Q: The site is on a DUF86 domain-containing protein from Pseudomonadota, possibly one domain of a longer chain. It mixes oily and aromatic side chains with charged ones, so a binder must cover the former without stranding the latter.

The target is: MNESRLSDYLEHIYQAAVDAGNFVDGLDKHDFLADKRTQQAVIMSFVIIGEAAAKVMDSNAEFVEQHPEVPWRNMRGMRNRIAHGYFDIDLNVVWQTVQRNIPDLVRQIGLLRGI

The starting minibinder is: PSEEETEEAEKVLEAMKEATRALVRNGASQEEYAESFIAFLEYAEESGLDQSPYLDKLFSEIMDVVFEVMRKQ

Folding the sequences together gives this model.
């Protein structure tokens, strides 16, 4: 493990979280539920976030322990649910996540990237 | 998975890796390469691979390609 790979994974999480918010910018929930391309783009952002978080957890356990304010397990869990249950994904939950959780994630990871 | 199922899954995996590299290098939007990635997930569930820890290996391998091409941006 080295600091450049940790930095890369944090950048991937940050940018994917920002992108997820941008994909839905200007949409209401009804718009999102009707727009398959946007849904798939947001789901891809969640995949990127979850896989990058899993990489950090696997290779940088001390960093993870130092930053419990970041929802590492929830991000990895998101990746696992998508990988193993794609047909069962609840788009209402996806919408809620991008509206409620993603802005917090952007803020938290942004602070870590400034360190 | 059987030997035949493993060989087919590896062929699909390599095709998806190549498609992902080509899409990103040609300036495809995330909407476009997400469609390709989602097709892989659909294949995995239709094939029963989602019930196997083997999927985690395939998933990680295609995601390594995604991260590789994101770093070159």

How do they meet?

A: Every structure and change in binding here comes from computation, with no laboratory measurement. The binder's second helix runs from target Phe23 past Met44 to Tyr86 and Phe87. Its third helix covers target Val47 and Ile48 and forms salt bridges with Asp8, Lys55 and Arg79. Each candidate is compared with the reference, the best design so far.

Q: What does the swap E46A do to the binder?

A: Predicted binding is essentially unchanged, so the start remains the reference. Glu46, on the second helix, only grazes target Phe87, and alanine has no steady contact. There seems little to lose here.

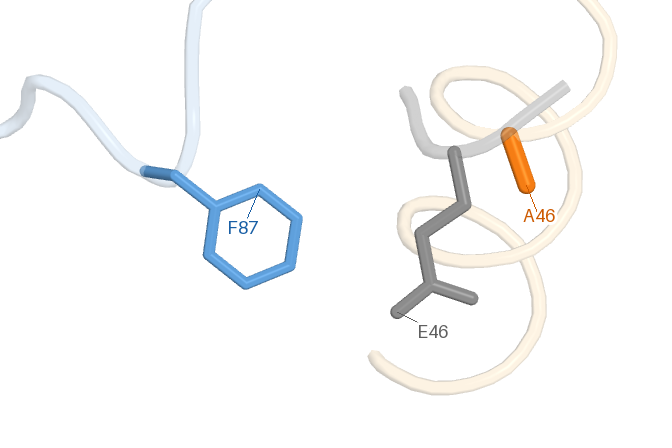
E46A beside target Phe87, with the old side chain gray, the new one orange and target residues blue. Throughout, dashed lines are the polar contacts of just the one model drawn; the text follows the consensus of the predictions, so the two can differ.

Q: And Y33F/I38M, on the same helix?

A: The pair is predicted to weaken binding. Phe33 rests on target Met44 as the tyrosine does, and Met38 adds target Ile43 and Met44 to isoleucine's partners, Gln40 and Tyr86. Contacts slip elsewhere, including binder Phe59 against target Glu51, so extra reach need not mean better fit.

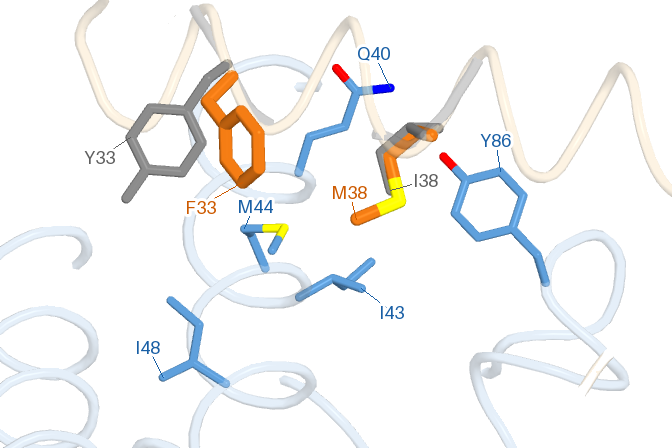
Y33F/I38M with target Gln40, Ile43, Met44, Ile48 and Tyr86.

Q: What about E31W?

A: Weaker binding is predicted. Glu31, early in the second helix, lies against target Phe23 and Ala41; tryptophan also reaches target Arg37 and Thr38. Binder Val66 leaves target Met44, and binder Glu45 nears the like-charged target Asp88, hinting that the bulky ring shifts the fit.

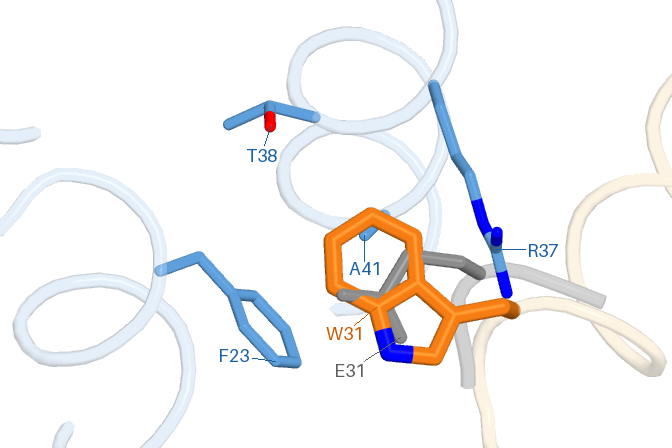
E31W with target Phe23, Arg37, Thr38 and Ala41.

Q: How does L41M/M63K fare?

A: It is predicted to weaken binding sharply, with no reliable bound arrangement. In the reference, binder Leu41 touches target Tyr86, while Met63 on the third helix sits among target Met44, Val47, Ile48 and Glu51. Burying lysine's charge there is the likelier problem, though the swaps are not separated.

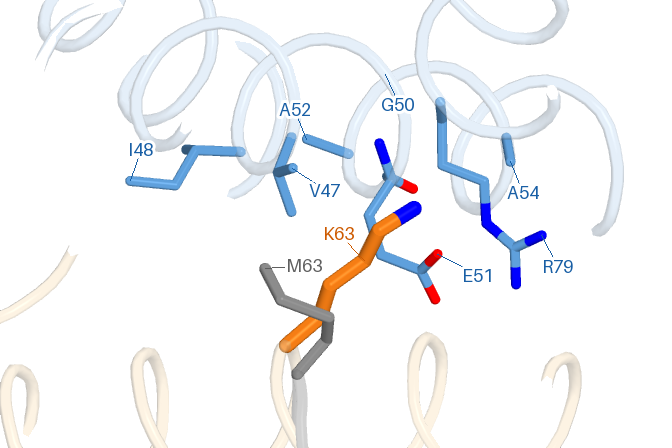
M63K laid onto the earlier design's pose, near target Val47, Ile48 and Glu51.

Q: And E31M/A34D?

A: Predicted binding falls steeply, and the complex cannot be placed with confidence. Binder Ala34 normally tucks against target Gln40 and Met44, where a larger, charged aspartate probably fits poorly. Replacing Glu31 beside target Phe23 may also contribute.

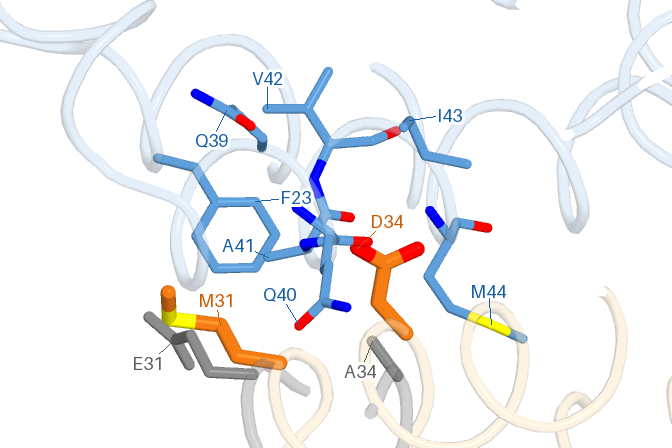
E31M/A34D laid onto the earlier design's pose, near target Phe23, Gln40, Ala41 and Met44.

Q: What happens with E42Y/E45D, further along the second helix?

A: These swaps are predicted to weaken binding. Tyr42 keeps target Phe87 but loses the glutamate's contact with Tyr86. The shorter Asp45 also touches only Phe87, giving up target Gly85 and hydrogen bonds to the backbone of Tyr86 and Phe87. Either swap could be responsible.

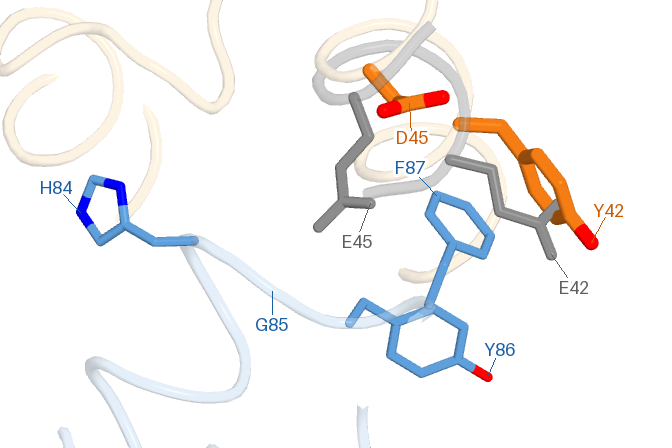
E42Y/E45D with target His84, Gly85, Tyr86 and Phe87.

Q: What of Q30M/E45A?

A: This candidate is predicted to strengthen binding and becomes the reference. Binder Gln30 touches target Phe23 and Met44 and hydrogen-bonds to Ser45 and the Ala41 backbone; methionine instead lies against target Met44 and Ile48, an oily match. Binder Ala45 keeps only target Phe87. Neither swap can take sole credit, but the hydrogen bonds at both positions appear dispensable.

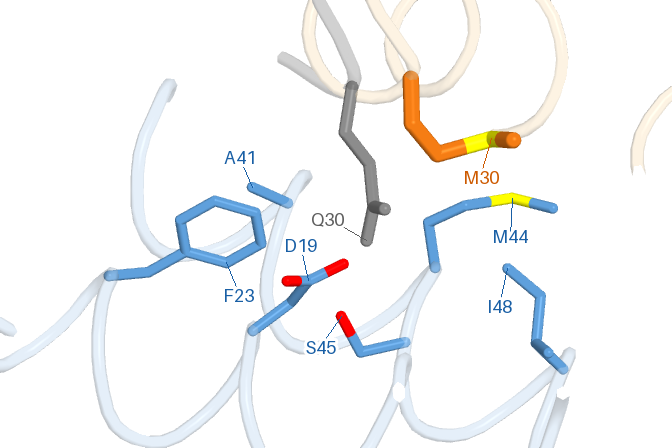
Q30M with target Phe23, Ala41, Met44, Ser45 and Ile48.

Q: What does E46L/S60Y do?

A: A large loss of binding is predicted. Leu46 touches target Phe87, as Glu46 does in this reference. On the third helix, Tyr60 leans on target Lys55 where serine makes a hydrogen bond. A big ring may suit that charged spot badly, but leucine could share the blame.

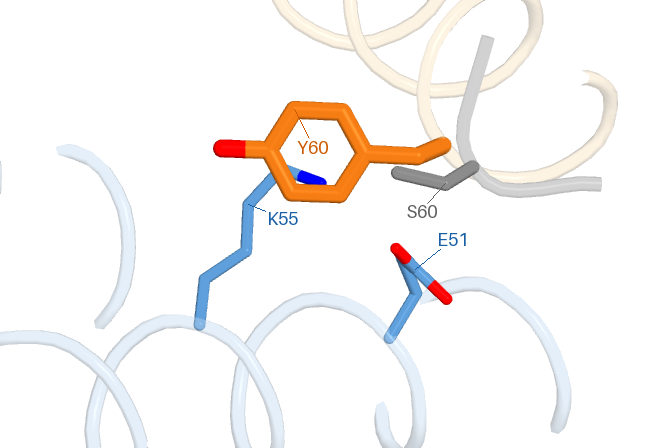
S60Y with target Glu51 and Lys55.

Q: And S52Y, in the loop between those helices?

A: It is predicted to weaken binding greatly. Serine and tyrosine both merely brush target His84, and binder Glu31 loses target Phe23. The contacts do not explain so large a drop.

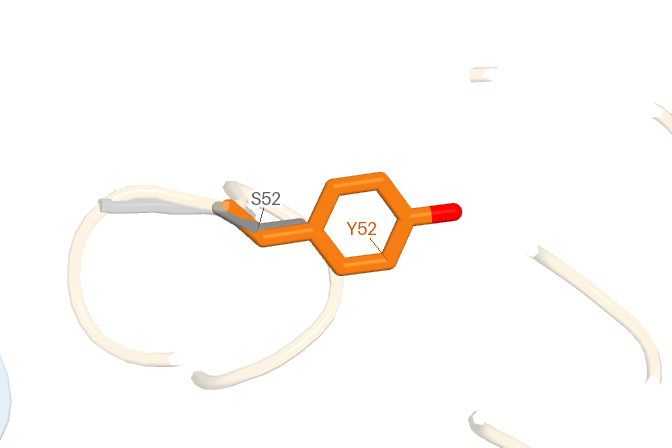
S52Y, with no target residue near enough to draw.

Q: How about V66I, on the third helix?

A: Predicted binding stays about level, and the reference stands. Val66 has no steady partner here, and the slightly longer isoleucine only skims target Met44, consistent with a peripheral position.

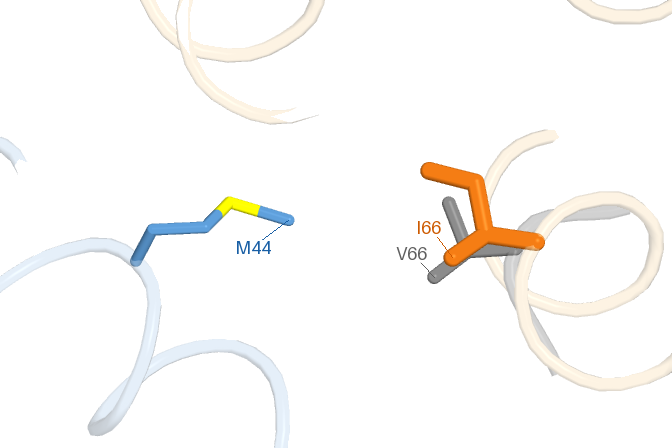
V66I beside target Met44.

Q: What comes of I38K/A45W?

A: Binding is predicted to be much weaker. Binder Ile38 meets target Gln40, Ile43 and Tyr86, whereas lysine retains only Tyr86. Trp45 adds target Gly85 to Phe87, but binder Glu42 and Glu46 lose contacts with Tyr86 and Phe87 respectively. Lost nonpolar packing and crowding are both plausible.

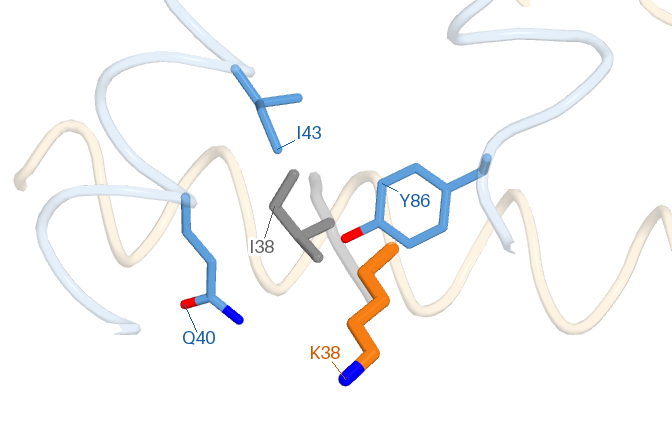
I38K with target Gln40, Ile43 and Tyr86.

Q: And F67A?

A: This swap is predicted to weaken binding severely. Phe67, late in the third helix, nestles among target Tyr9, His12, Glu51, Ala52 and Lys55. Alanine scarcely reaches His12, presumably leaving that space unfilled.

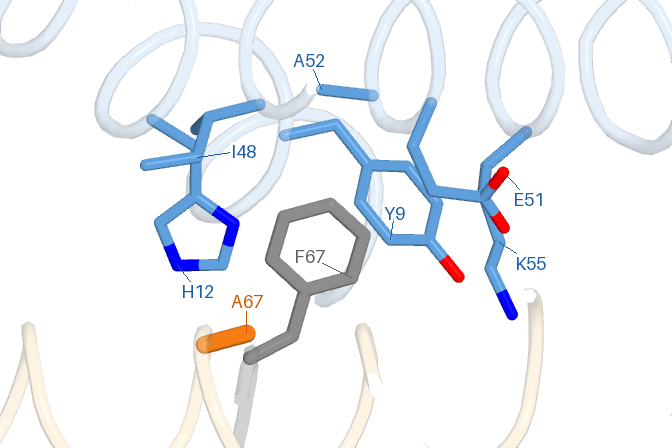
F67A with target Tyr9, His12, Ile48, Glu51, Ala52 and Lys55.

Q: What about Y33F/F67W?

A: Predicted binding drops heavily. Trp67 keeps phenylalanine's partners and adds target Ile48, but binder Phe33 loses target Met44 and binder Met63 loses target Val47. The larger ring may push its neighbors away, although Y33F clouds that reading.

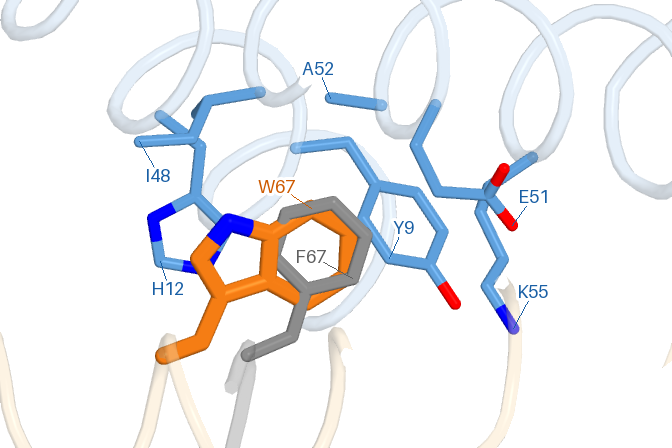
F67W with target Tyr9, His12, Ile48, Glu51, Ala52 and Lys55.

Q: How does L41F do?

A: It is predicted to weaken binding substantially. Leucine touches target Tyr86, and phenylalanine extends to Val47, Ile82 and Ala83 too. Meanwhile binder Phe37 loses target Val47 and binder Tyr33 loses target Met44, suggesting that the ring displaces existing packing.

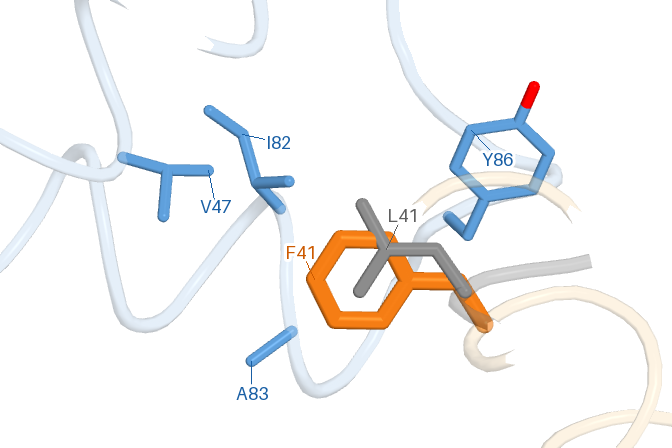
L41F with target Val47, Ile82, Ala83 and Tyr86.

Q: And E35D, on the second helix?

A: The prediction is much weaker binding. Glu35 just grazes target Gln40, aspartate has no lasting contact, and binder Ile38 loses target Ile43. That hardly accounts for the size of the effect; aspartate's poorer fit to helices may matter.

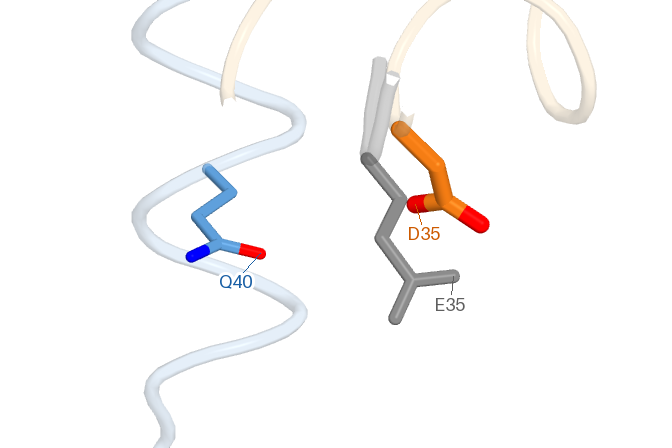
E35D beside target Gln40.

Q: What does I38F/F59E do?

A: It is predicted to weaken binding drastically, leaving no dependable pose. Binder Phe59 normally lies against target Val47, Glu51, Arg79 and Ala83, so glutamate would put a charge beside both an oily surface and another acid. Phe38 might also crowd isoleucine's place by target Ile43 and Tyr86.

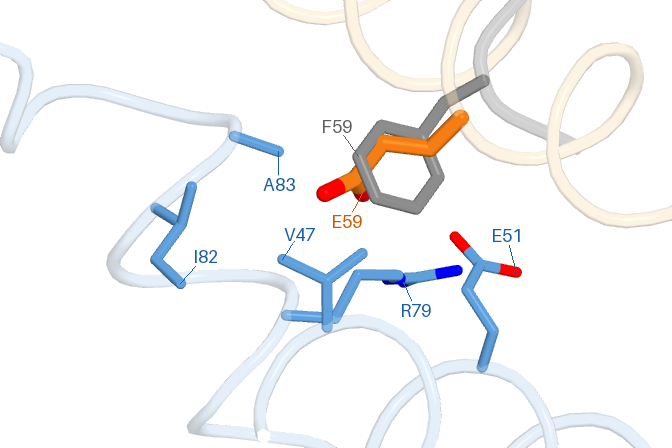
F59E laid onto the earlier design's pose, near target Val47, Glu51, Arg79 and Ala83.

Q: And F59H?

A: Binding is predicted to weaken markedly. Histidine keeps target Glu51, Arg79 and Ala83 but loses Val47. With no other swap present, this suggests the position needs phenylalanine's larger, nonpolar ring.

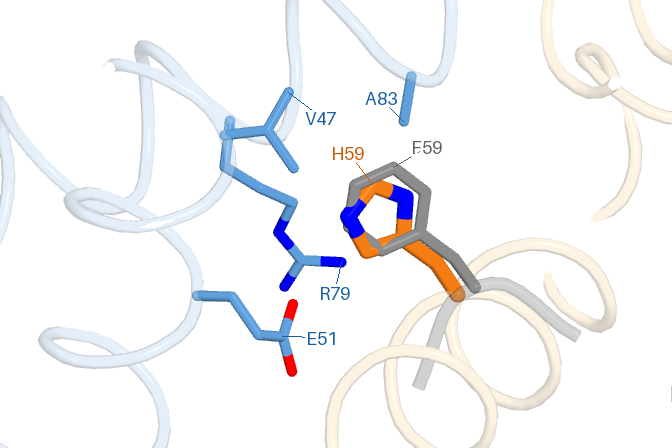
F59H with target Val47, Glu51, Arg79 and Ala83.

Q: What about S60T?

A: It is predicted to strengthen binding and becomes the reference. Serine's hydrogen bond to target Lys55 gives way to light contact with target Glu51, Lys55 and Arg79. Threonine stays small and polar, which may suit these charged neighbors, but the contacts do not clearly explain the gain.

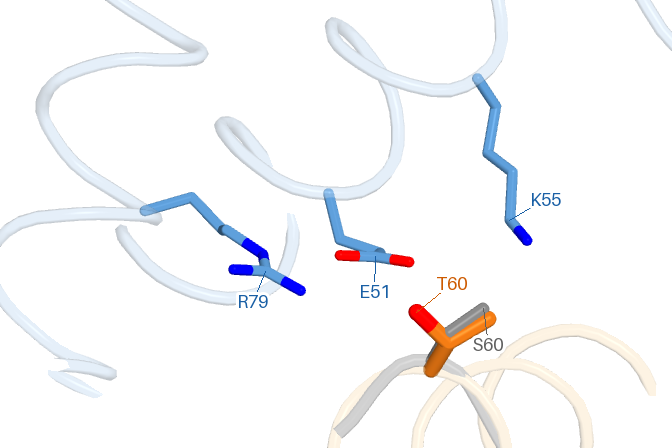
S60T with target Glu51, Lys55 and Arg79.

Q: How does S52Y fare on this reference?

A: Much weaker binding is predicted again. Tyrosine lacks even serine's faint contact with target His84. Binder Thr60 gains hydrogen bonds, but binder Tyr33, Leu55 and Phe59 each lose some packing. The harm may be indirect, through the loop's shape.

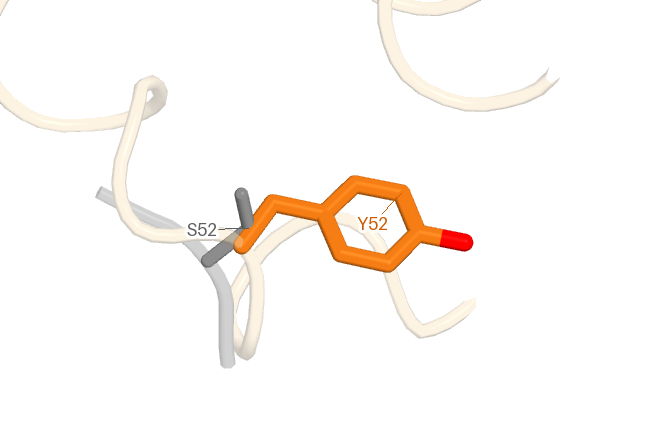
S52Y, with no target residue close enough to show.

Q: Which design comes out best overall?

A: The one carrying Q30M/E45A/S60T, predicted to bind far more strongly than the start, with a confidently modelled interface.

Its sequence is: PSEEETEEAEKVLEAMKEATRALVRNGASMEEYAESFIAFLEYAAESGLDQSPYLDKLFTEIMDVVFEVMRKQ

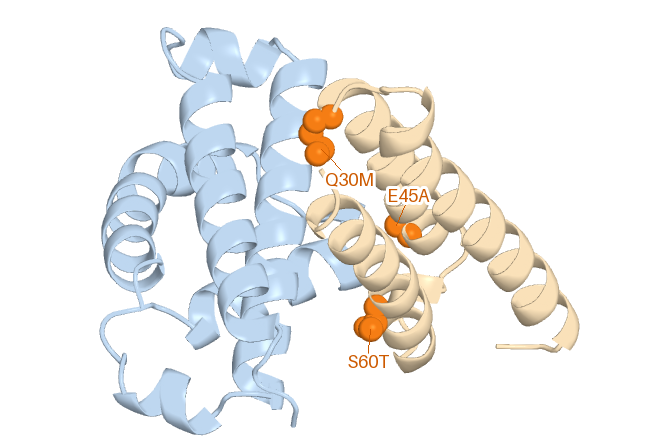
The final complex, with the target pale blue, the binder pale orange and side chains that differ from the start as orange spheres.

Q: What does this target want from a binder?

A: The predictions favor well-fitted nonpolar side chains across target Met44, Val47 and Ile48, supplied by binder Met30, Ala34, Phe37, Phe59 and Met63. Phe67 fills the space by target Tyr9 and His12, and binder Ile38 and Leu41 meet target Tyr86. Single swaps most clearly support phenylalanine at binder positions 59 and 67 and leucine at 41.

Around that core, the favored design pairs binder Glu31, Asp56, Asp64 and Arg71 with target Arg37, Arg79, Lys55 and Asp8 respectively, though most of these bridges go untested. It has alanine at binder position 45 and a small polar threonine at 60, while 46 and 66 tolerate modest changes.

The predictions disfavor new charges in the packed core, oversized rings at binder positions 31 and 41, tyrosine at loop position 52 and aspartate at 35. Fit appears to matter more than how many target residues a side chain touches.